Scientist: The target is a colicin D immunity protein domain-containing protein, possibly just one domain of it. The site is a mostly helical surface with some adjoining loop residues.

Target sequence: MAAAWAAFDESLRMQNGFDEELYVSFKQSLQACTDAWATLDAIPRLGVNILVDVFAATEANADLYEGESADRVMEAAYELHNLIGECVALS

Starting minibinder, 69 residues: MSADDLELARLRRIAREKKDRAIRLSLWANANPGPDSAELREEVDEALDEERRANEAVLRFLDRRRRRR

Backbone model:
Amino acid sequence: MAAAWAAFDESLRMQNGFDEELYVSFKQSLQACTDAWATLDAIPRLGVNILVDVFAATEANADLYEGESADRVMEAAYELHNLIGECVALS
Amino acid sequence: MSADDLELARLRRIAREKKDRAIRLSLWANANPGPDSAELREEVDEALDEERRANEAVLRFLDRRRRRR
Repeated sequence: MAAAWAAFDESLRMQNGFDEELYVSFKQSLQACTDAWATLDAIPRLGVNILVDVFAATEANADLYEGESADRVMEAAYELHNLIGECVALS
Repeated sequence: MSADDLELARLRRIAREKKDRAIRLSLWANANPGPDSAELREEVDEALDEERRANEAVLRFLDRRRRRR
């Protein structure tokens, strides 16, 4: 999860557009964590450290873009926020 | 500022408000363990659902706007 997040976040900051392949890779790694953590009462502190920053960082990166590209980045920020809520949900 | 931009700002404001409310209720529930915990958890779950729906409204708006371009 950490490497996939870093790749996606760095690609956005480099202003190369929205990389759909990196986004899918990050979502897949997040889903793997959701599946692995589904029966646990606690999650790794590194996982928490990453997840708390995702929405704010992605939302802020939308400001680097205009028009359709900015909308795609903002859409991803809100999609990821919901997926993270599911990842850390107790039920 | 366009009408679309104003509507997006409205939807984002609602999502932020729902997020803040869910956080406040969650902190309250964690500070008050005890016999009322089931009722507090139900309230937290409802607030989390409201936040999730508000986030979905934002992302659907952005998806619709992107497809129109």

Colleague: Every structure and binding outcome here is predicted rather than measured. The starting design, our initial reference, has no reliable placement on the target.

Scientist: Is a mutant with tyrosines in place of the binder's Arg65 and Arg66 going to bind worse?

Colleague: Yes, it is predicted to. Helix 2 trades two positive charges for aromatic rings, but neither design docks convincingly, so contacts cannot explain the loss.

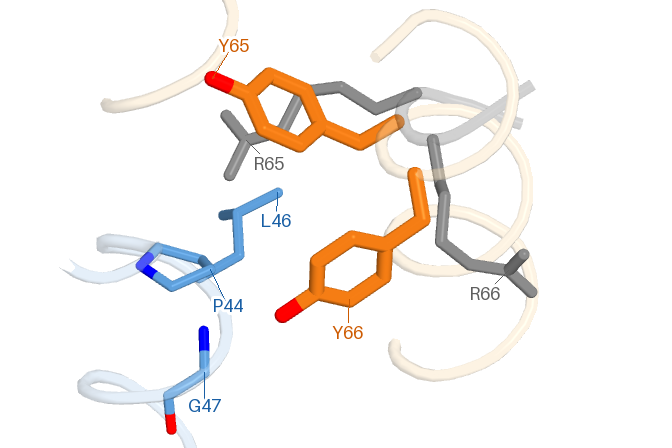
Tyrosines in place of Arg65 and Arg66, old binder overlaid on the new pose, with old side chains gray, new ones orange and target Pro44, Leu46 and Gly47 blue. In every panel, a dashed line is a polar contact in that particular model; the description keeps to bonds found in a majority of the models.

Scientist: Does valine in place of Asp36 make a better binder?

Colleague: No, the predictions are on par, and the reference stays. This loop position loses its charge, and the binder's placement remains uncertain.

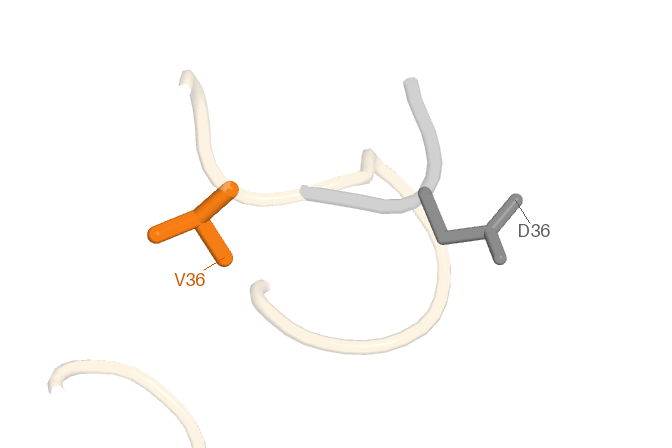
Valine in place of Asp36, old binder overlaid on the new pose, with no target residue nearby.

Scientist: With aspartate in place of Ala15 and glycine in place of Leu62, would the binder hold more firmly?

Colleague: No, less firmly, by prediction. Both new residues favor helices less than the old ones, which might matter, but there is no dependable interface to inspect.

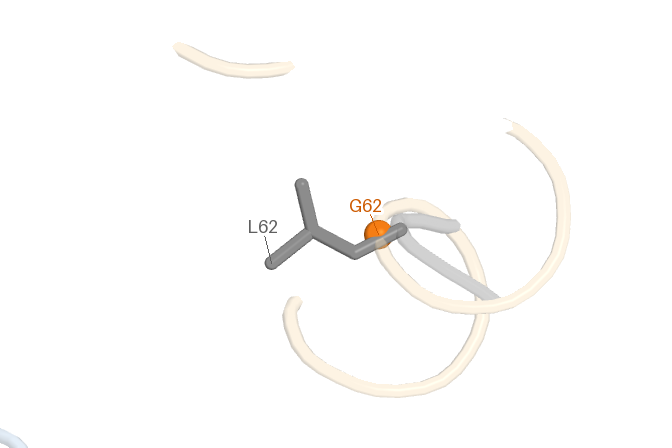
Glycine in place of Leu62, old binder overlaid on the new pose, with no target residue nearby.

Scientist: Do asparagine in place of Leu59 and tyrosine in place of Arg65 strengthen binding?

Colleague: No, predicted binding weakens. Both swaps lie in helix 2, and with docking still unresolved, the cause is unclear.

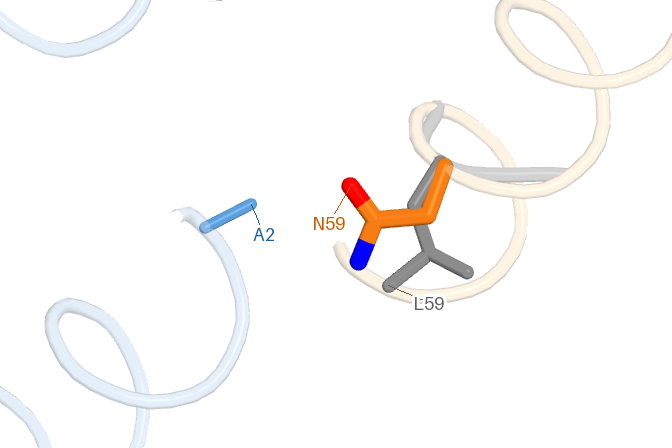
Asparagine in place of Leu59 near target Ala2, old binder overlaid on the new pose.

Scientist: Will the mutant with glycine in place of Lys19 bind worse?

Colleague: No, it is predicted to bind better and becomes the reference. The binder now has a defined position, with Gly19 in helix 1 grazing the target's His81. Removing a long, charged side chain may let the helix approach the target.

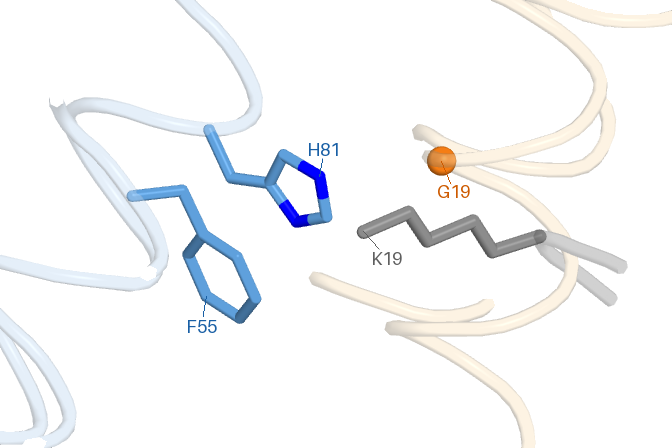
Glycine in place of Lys19, with target Phe55 and His81.

Scientist: Is the binder better with phenylalanine in place of Leu8 and arginine in place of Ile23?

Colleague: No, it is predicted to be far poorer. In helix 1, Leu8 rests against the target's Met74 and Ile23 brushes its Val52, whereas the mutant has no reliable placement. Extra bulk or charge beside these nonpolar residues could be responsible.

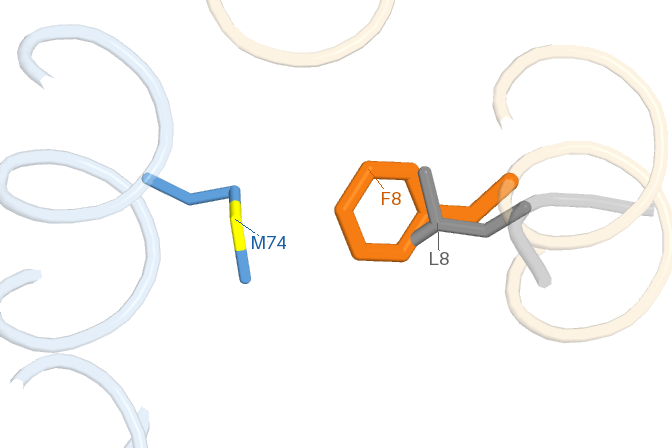
Phenylalanine in place of Leu8, with target Met74.

Scientist: Would tyrosine in place of Leu59 and histidine in place of Arg65 give a firmer hold?

Colleague: No, the modelled hold is weaker. Leu59 lies against the target's Glu75, Tyr78 and Glu79, and Arg65 forms a salt bridge with its Asp71. The mutant's docking is uncertain, perhaps because mostly neutral histidine replaces that charge poorly.

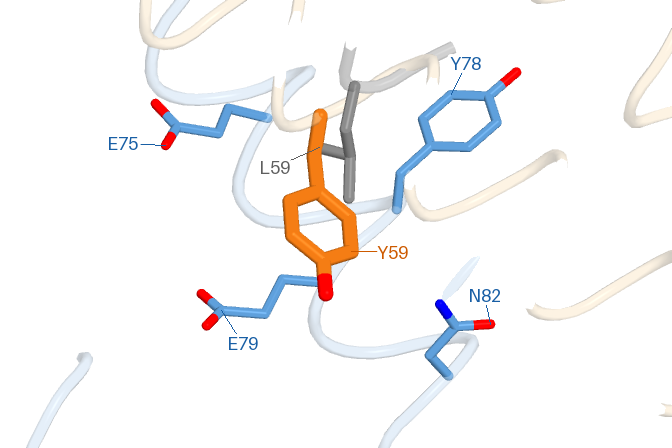
Tyrosine in place of Leu59, with target Glu75, Tyr78, Glu79 and Asn82.

Scientist: Do valine in place of Asp36 and tyrosine in place of Leu59 bring stronger binding?

Colleague: Yes, predicted binding is stronger, and both carry forward. Tyr59 keeps leucine's partners, while position 36 still makes no lasting contact. The binder shifts, gaining hydrogen bonds from Arg12 to target Tyr78 and from Arg52's backbone to target Asn82, but losing some helix 1 packing. Tyrosine's presence here suggests that histidine caused the previous loss.

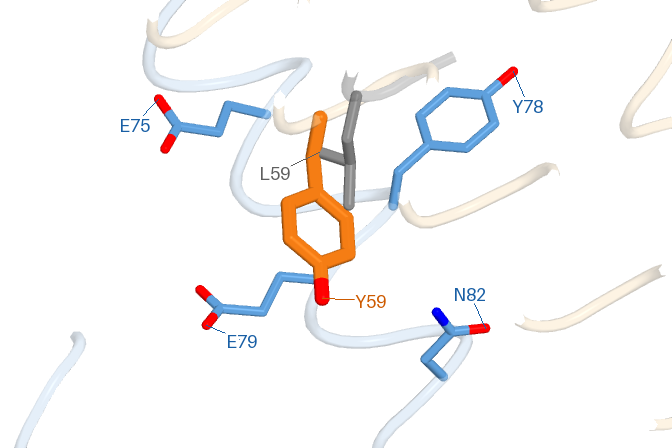
Tyrosine in place of Leu59, with target Glu75, Tyr78, Glu79 and Asn82.

Scientist: Will serine in place of Glu56 and tyrosine in place of Arg66 make binding worse?

Colleague: Yes, far worse in the prediction. Glu56 only skims the target's Asn82, but Arg66 packs against its Glu68 and Arg72 and pairs with its Glu75. The mutant has no settled position, plausibly through losing that salt bridge, though neither swap is isolated.

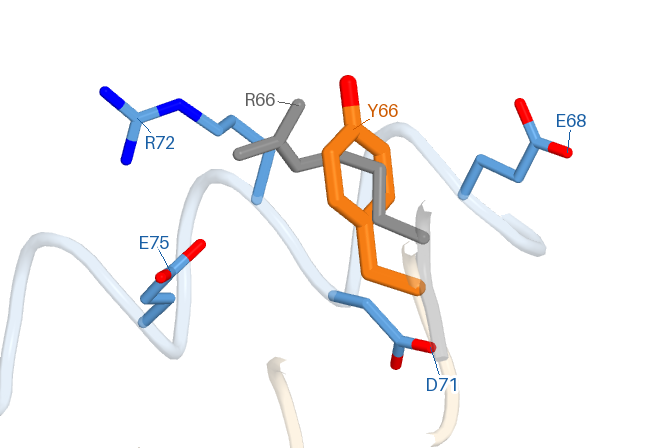
Tyrosine in place of Arg66, with target Glu68, Asp71, Arg72 and Glu75.

Scientist: Do glutamine in place of Asn55 and methionine in place of Tyr59 make a better binder?

Colleague: No, a much poorer one is expected. Both original residues lean on the target's Tyr78, and Asn55 hydrogen-bonds to its Asn82. Docking becomes unreliable. Glutamine may overshoot that bond, and flexible methionine may pack less well than a ring.

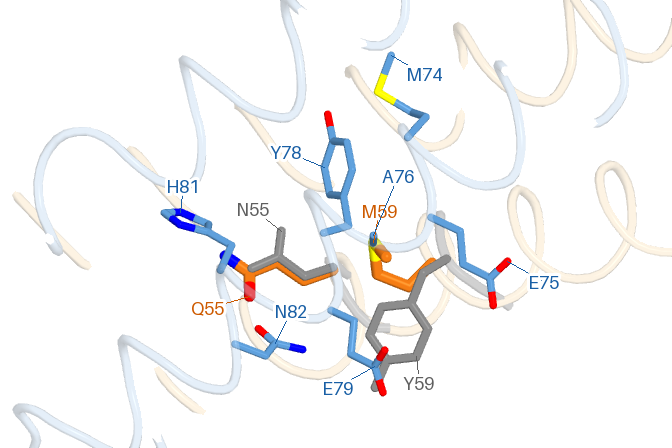
Glutamine in place of Asn55 and methionine in place of Tyr59, overlaid on the earlier pose, with target residues including Glu75, Tyr78 and Asn82.

Scientist: With glycine in place of Glu51 and glutamate in place of Leu62, would it hold more firmly?

Colleague: No, far less firmly, as modelled. Glu51 hardly reaches the target's His81 and Asn82, while Leu62 nestles against its Asp71, Met74 and Glu75. The mutant cannot be placed reliably; a glutamate between two target acids would probably be repelled.

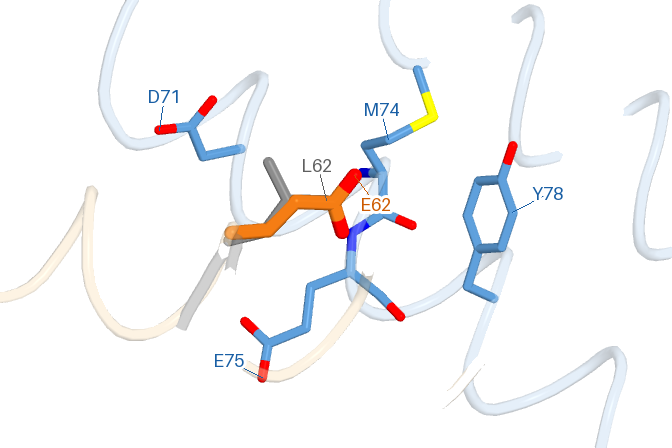
Glutamate in place of Leu62, overlaid on the earlier pose, with target Asp71, Met74, Glu75 and Tyr78.

Scientist: Do arginine in place of Tyr59 and histidine in place of Arg69 strengthen binding?

Colleague: No, computed binding roughly matches the reference, which stays. Arg59 gives up packing against target Tyr78 but gains a salt bridge to Glu75. At the binder's tail, Arg69 contacts target Gly67 and Glu68, whereas His69 merely brushes Glu68. Gains and losses may cancel.

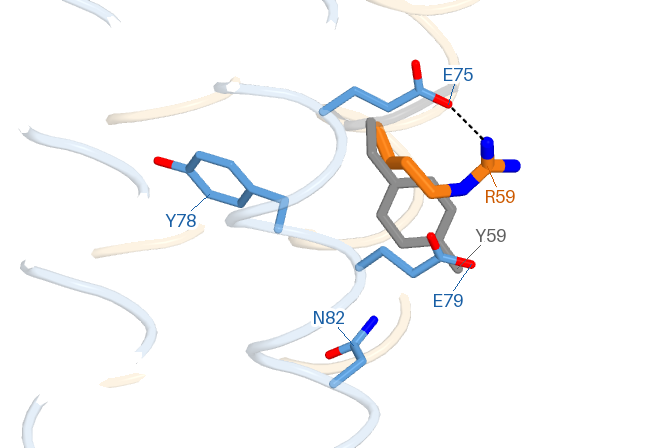
Arginine in place of Tyr59, with target Glu75, Tyr78, Glu79 and Asn82.

Scientist: Is the mutant with phenylalanine in place of Leu62 going to bind worse?

Colleague: Yes, predicted binding is much worse. The ring meets the same target residues as leucine, but the binder's Arg12 loses its packing against target Met74 and Tyr78. The larger side chain may disturb the neighboring fit.

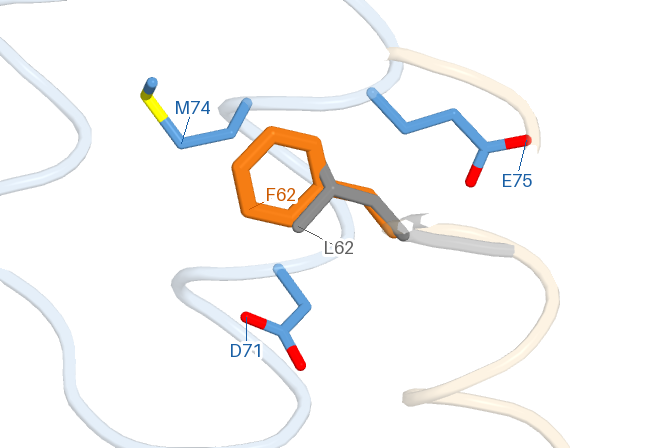
Phenylalanine in place of Leu62, with target Asp71, Met74 and Glu75.

Scientist: Is the binder better with glycine in place of Glu51 and serine in place of Arg69?

Colleague: Yes, far better by prediction, and this becomes the reference. Gly51 just grazes target Asn82, and Ser69 hydrogen-bonds to target Glu68, replacing arginine's bond to the Gly67 backbone. The binder shifts: Ala15 meets target Tyr78, while Arg16 packs against target Phe55 and forms a salt bridge with Glu59. This reseating may explain the gain, but neither swap can take sole credit.

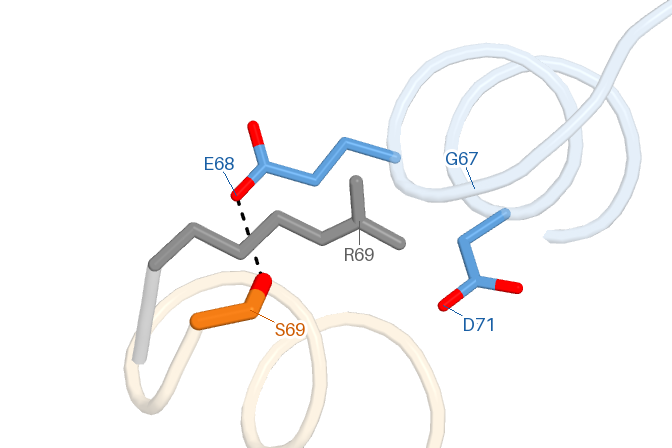
Serine in place of Arg69, with target Gly67, Glu68 and Asp71.

Scientist: Would serine in place of Glu56 and lysine in place of Arg66 tighten the hold?

Colleague: No, the predicted hold loosens. Position 56 still skims target Asn82, but Lys66 keeps none of arginine's steady contacts, including the bridge to target Glu75. Positive charge alone seems insufficient; arginine's reach and broad tip may matter.

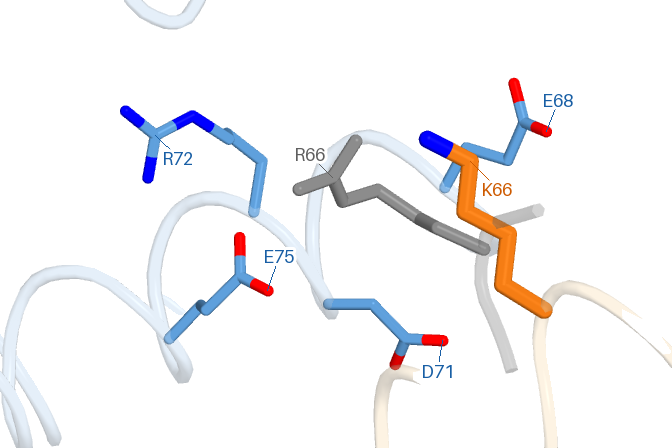
Lysine in place of Arg66, with target Glu68, Asp71, Arg72 and Glu75.

Scientist: Do glutamine in place of Ser26 and aspartate in place of Val36 bring stronger binding?

Colleague: No, computed binding weakens sharply. Gln26 in helix 1 keeps target Val88 and adds Ala89. However, Val36 now rests on the target's Leu90, and Asp36 loses that contact, as do the binder's Ala29, Arg41 and Val44, although Asn30 gains it. A largely nonpolar cradle appears to come apart.

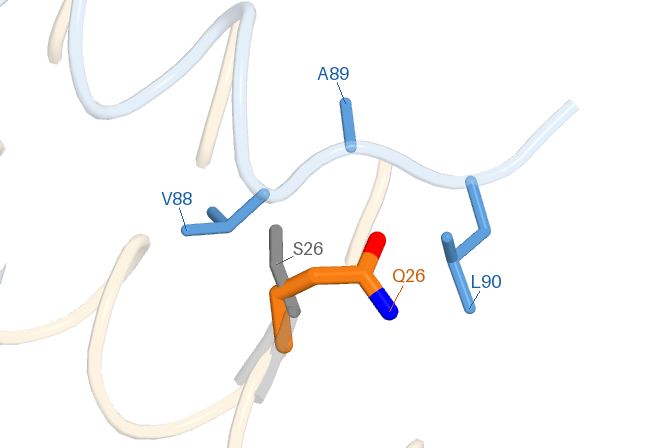
Glutamine in place of Ser26, with target Val88, Ala89 and Leu90.

Scientist: Will tyrosine in place of Arg16 and phenylalanine in place of Ile23 worsen binding?

Colleague: Yes, greatly, according to the prediction. Arg16 engages the target's Phe55, Glu59 and Tyr78, and Ile23 sits against its Ile84. The mutant lacks a trustworthy placement. Tyrosine cannot supply the salt bridge, and phenylalanine may be too bulky.

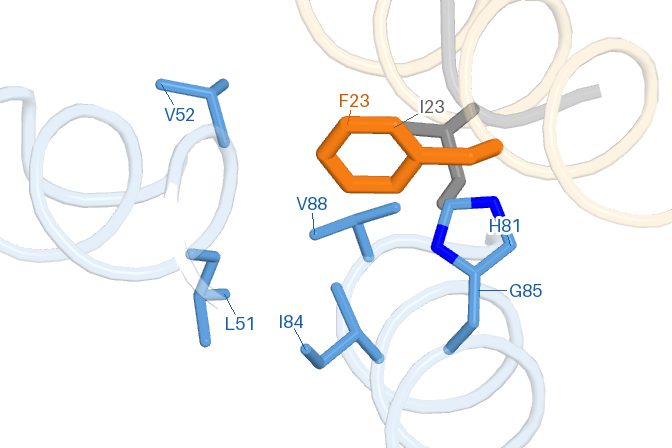
Phenylalanine in place of Ile23, with target residues including Val52, Ile84 and Val88.

Scientist: Do leucine in place of Gly19 and glutamine in place of Asn30 make a better binder?

Colleague: No, a far poorer one is predicted. Leu19 presses on target His81, and Gln30 keeps the hydrogen bond to target Val88's backbone while adding one to Ile43's. Yet Ile23 loses target Ile84, Val36 loses target Leu90, and Asn55 loses its bond to target Asn82. Added bulk on helix 1 may pry established contacts apart.

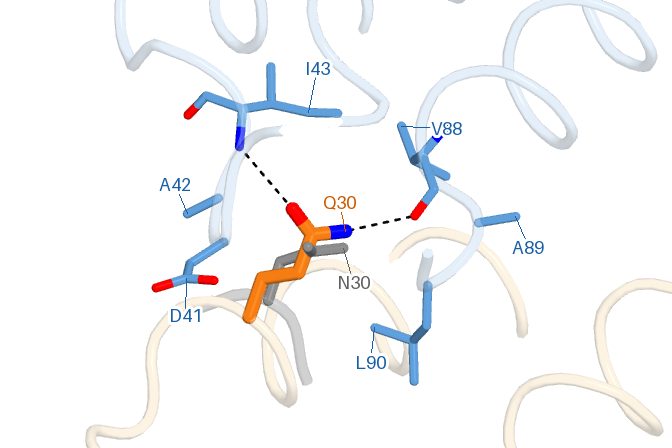
Glutamine in place of Asn30, with target residues including Ala42, Ile43, Val88 and Leu90.

Scientist: Which design ranks best overall?

Colleague: The one carrying Gly19, Val36, Gly51, Tyr59 and Ser69, predicted to bind far better than the start.

Its sequence: MSADDLELARLRRIAREKGDRAIRLSLWANANPGPVSAELREEVDEALDEGRRANEAVYRFLDRRRRRS

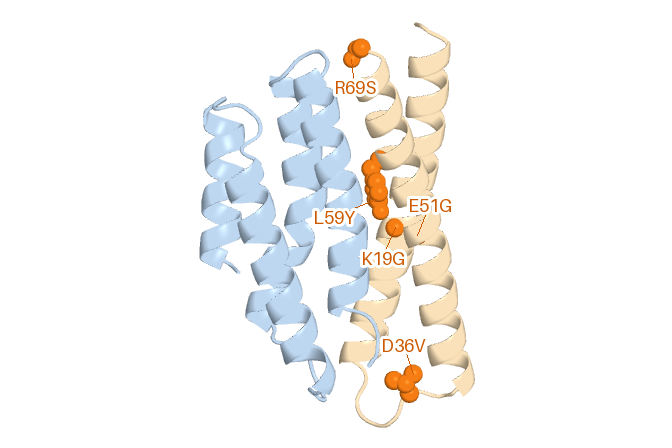
The final complex, target pale blue and binder pale orange, with side chains that differ from the start as orange spheres.

Scientist: What does this target want from a binder?

Colleague: The predictions favor arginines facing its acids: Arg12 and Arg16 at target Glu59, Arg65 at Asp71, and Arg66 at Glu75. Along binder helix 2, they favor Asn55's short amide for hydrogen bonding, Tyr59 against target Tyr78, and a medium-sized nonpolar residue, leucine, at 62. Position 59 may also accept arginine. Nonpolar Ile23 and Val36 cover the target's Ile84 and Leu90.

Small residues are favored at binder position 19 and, as a pair, at 51 and 69. The predictions argue against bulk at 19, an acid or aromatic ring at 62, and replacing the bridging arginines, even with lysine at 66. Much of this rests on paired swaps, so the clearest preferences are glycine over lysine at 19 and leucine over phenylalanine at 62.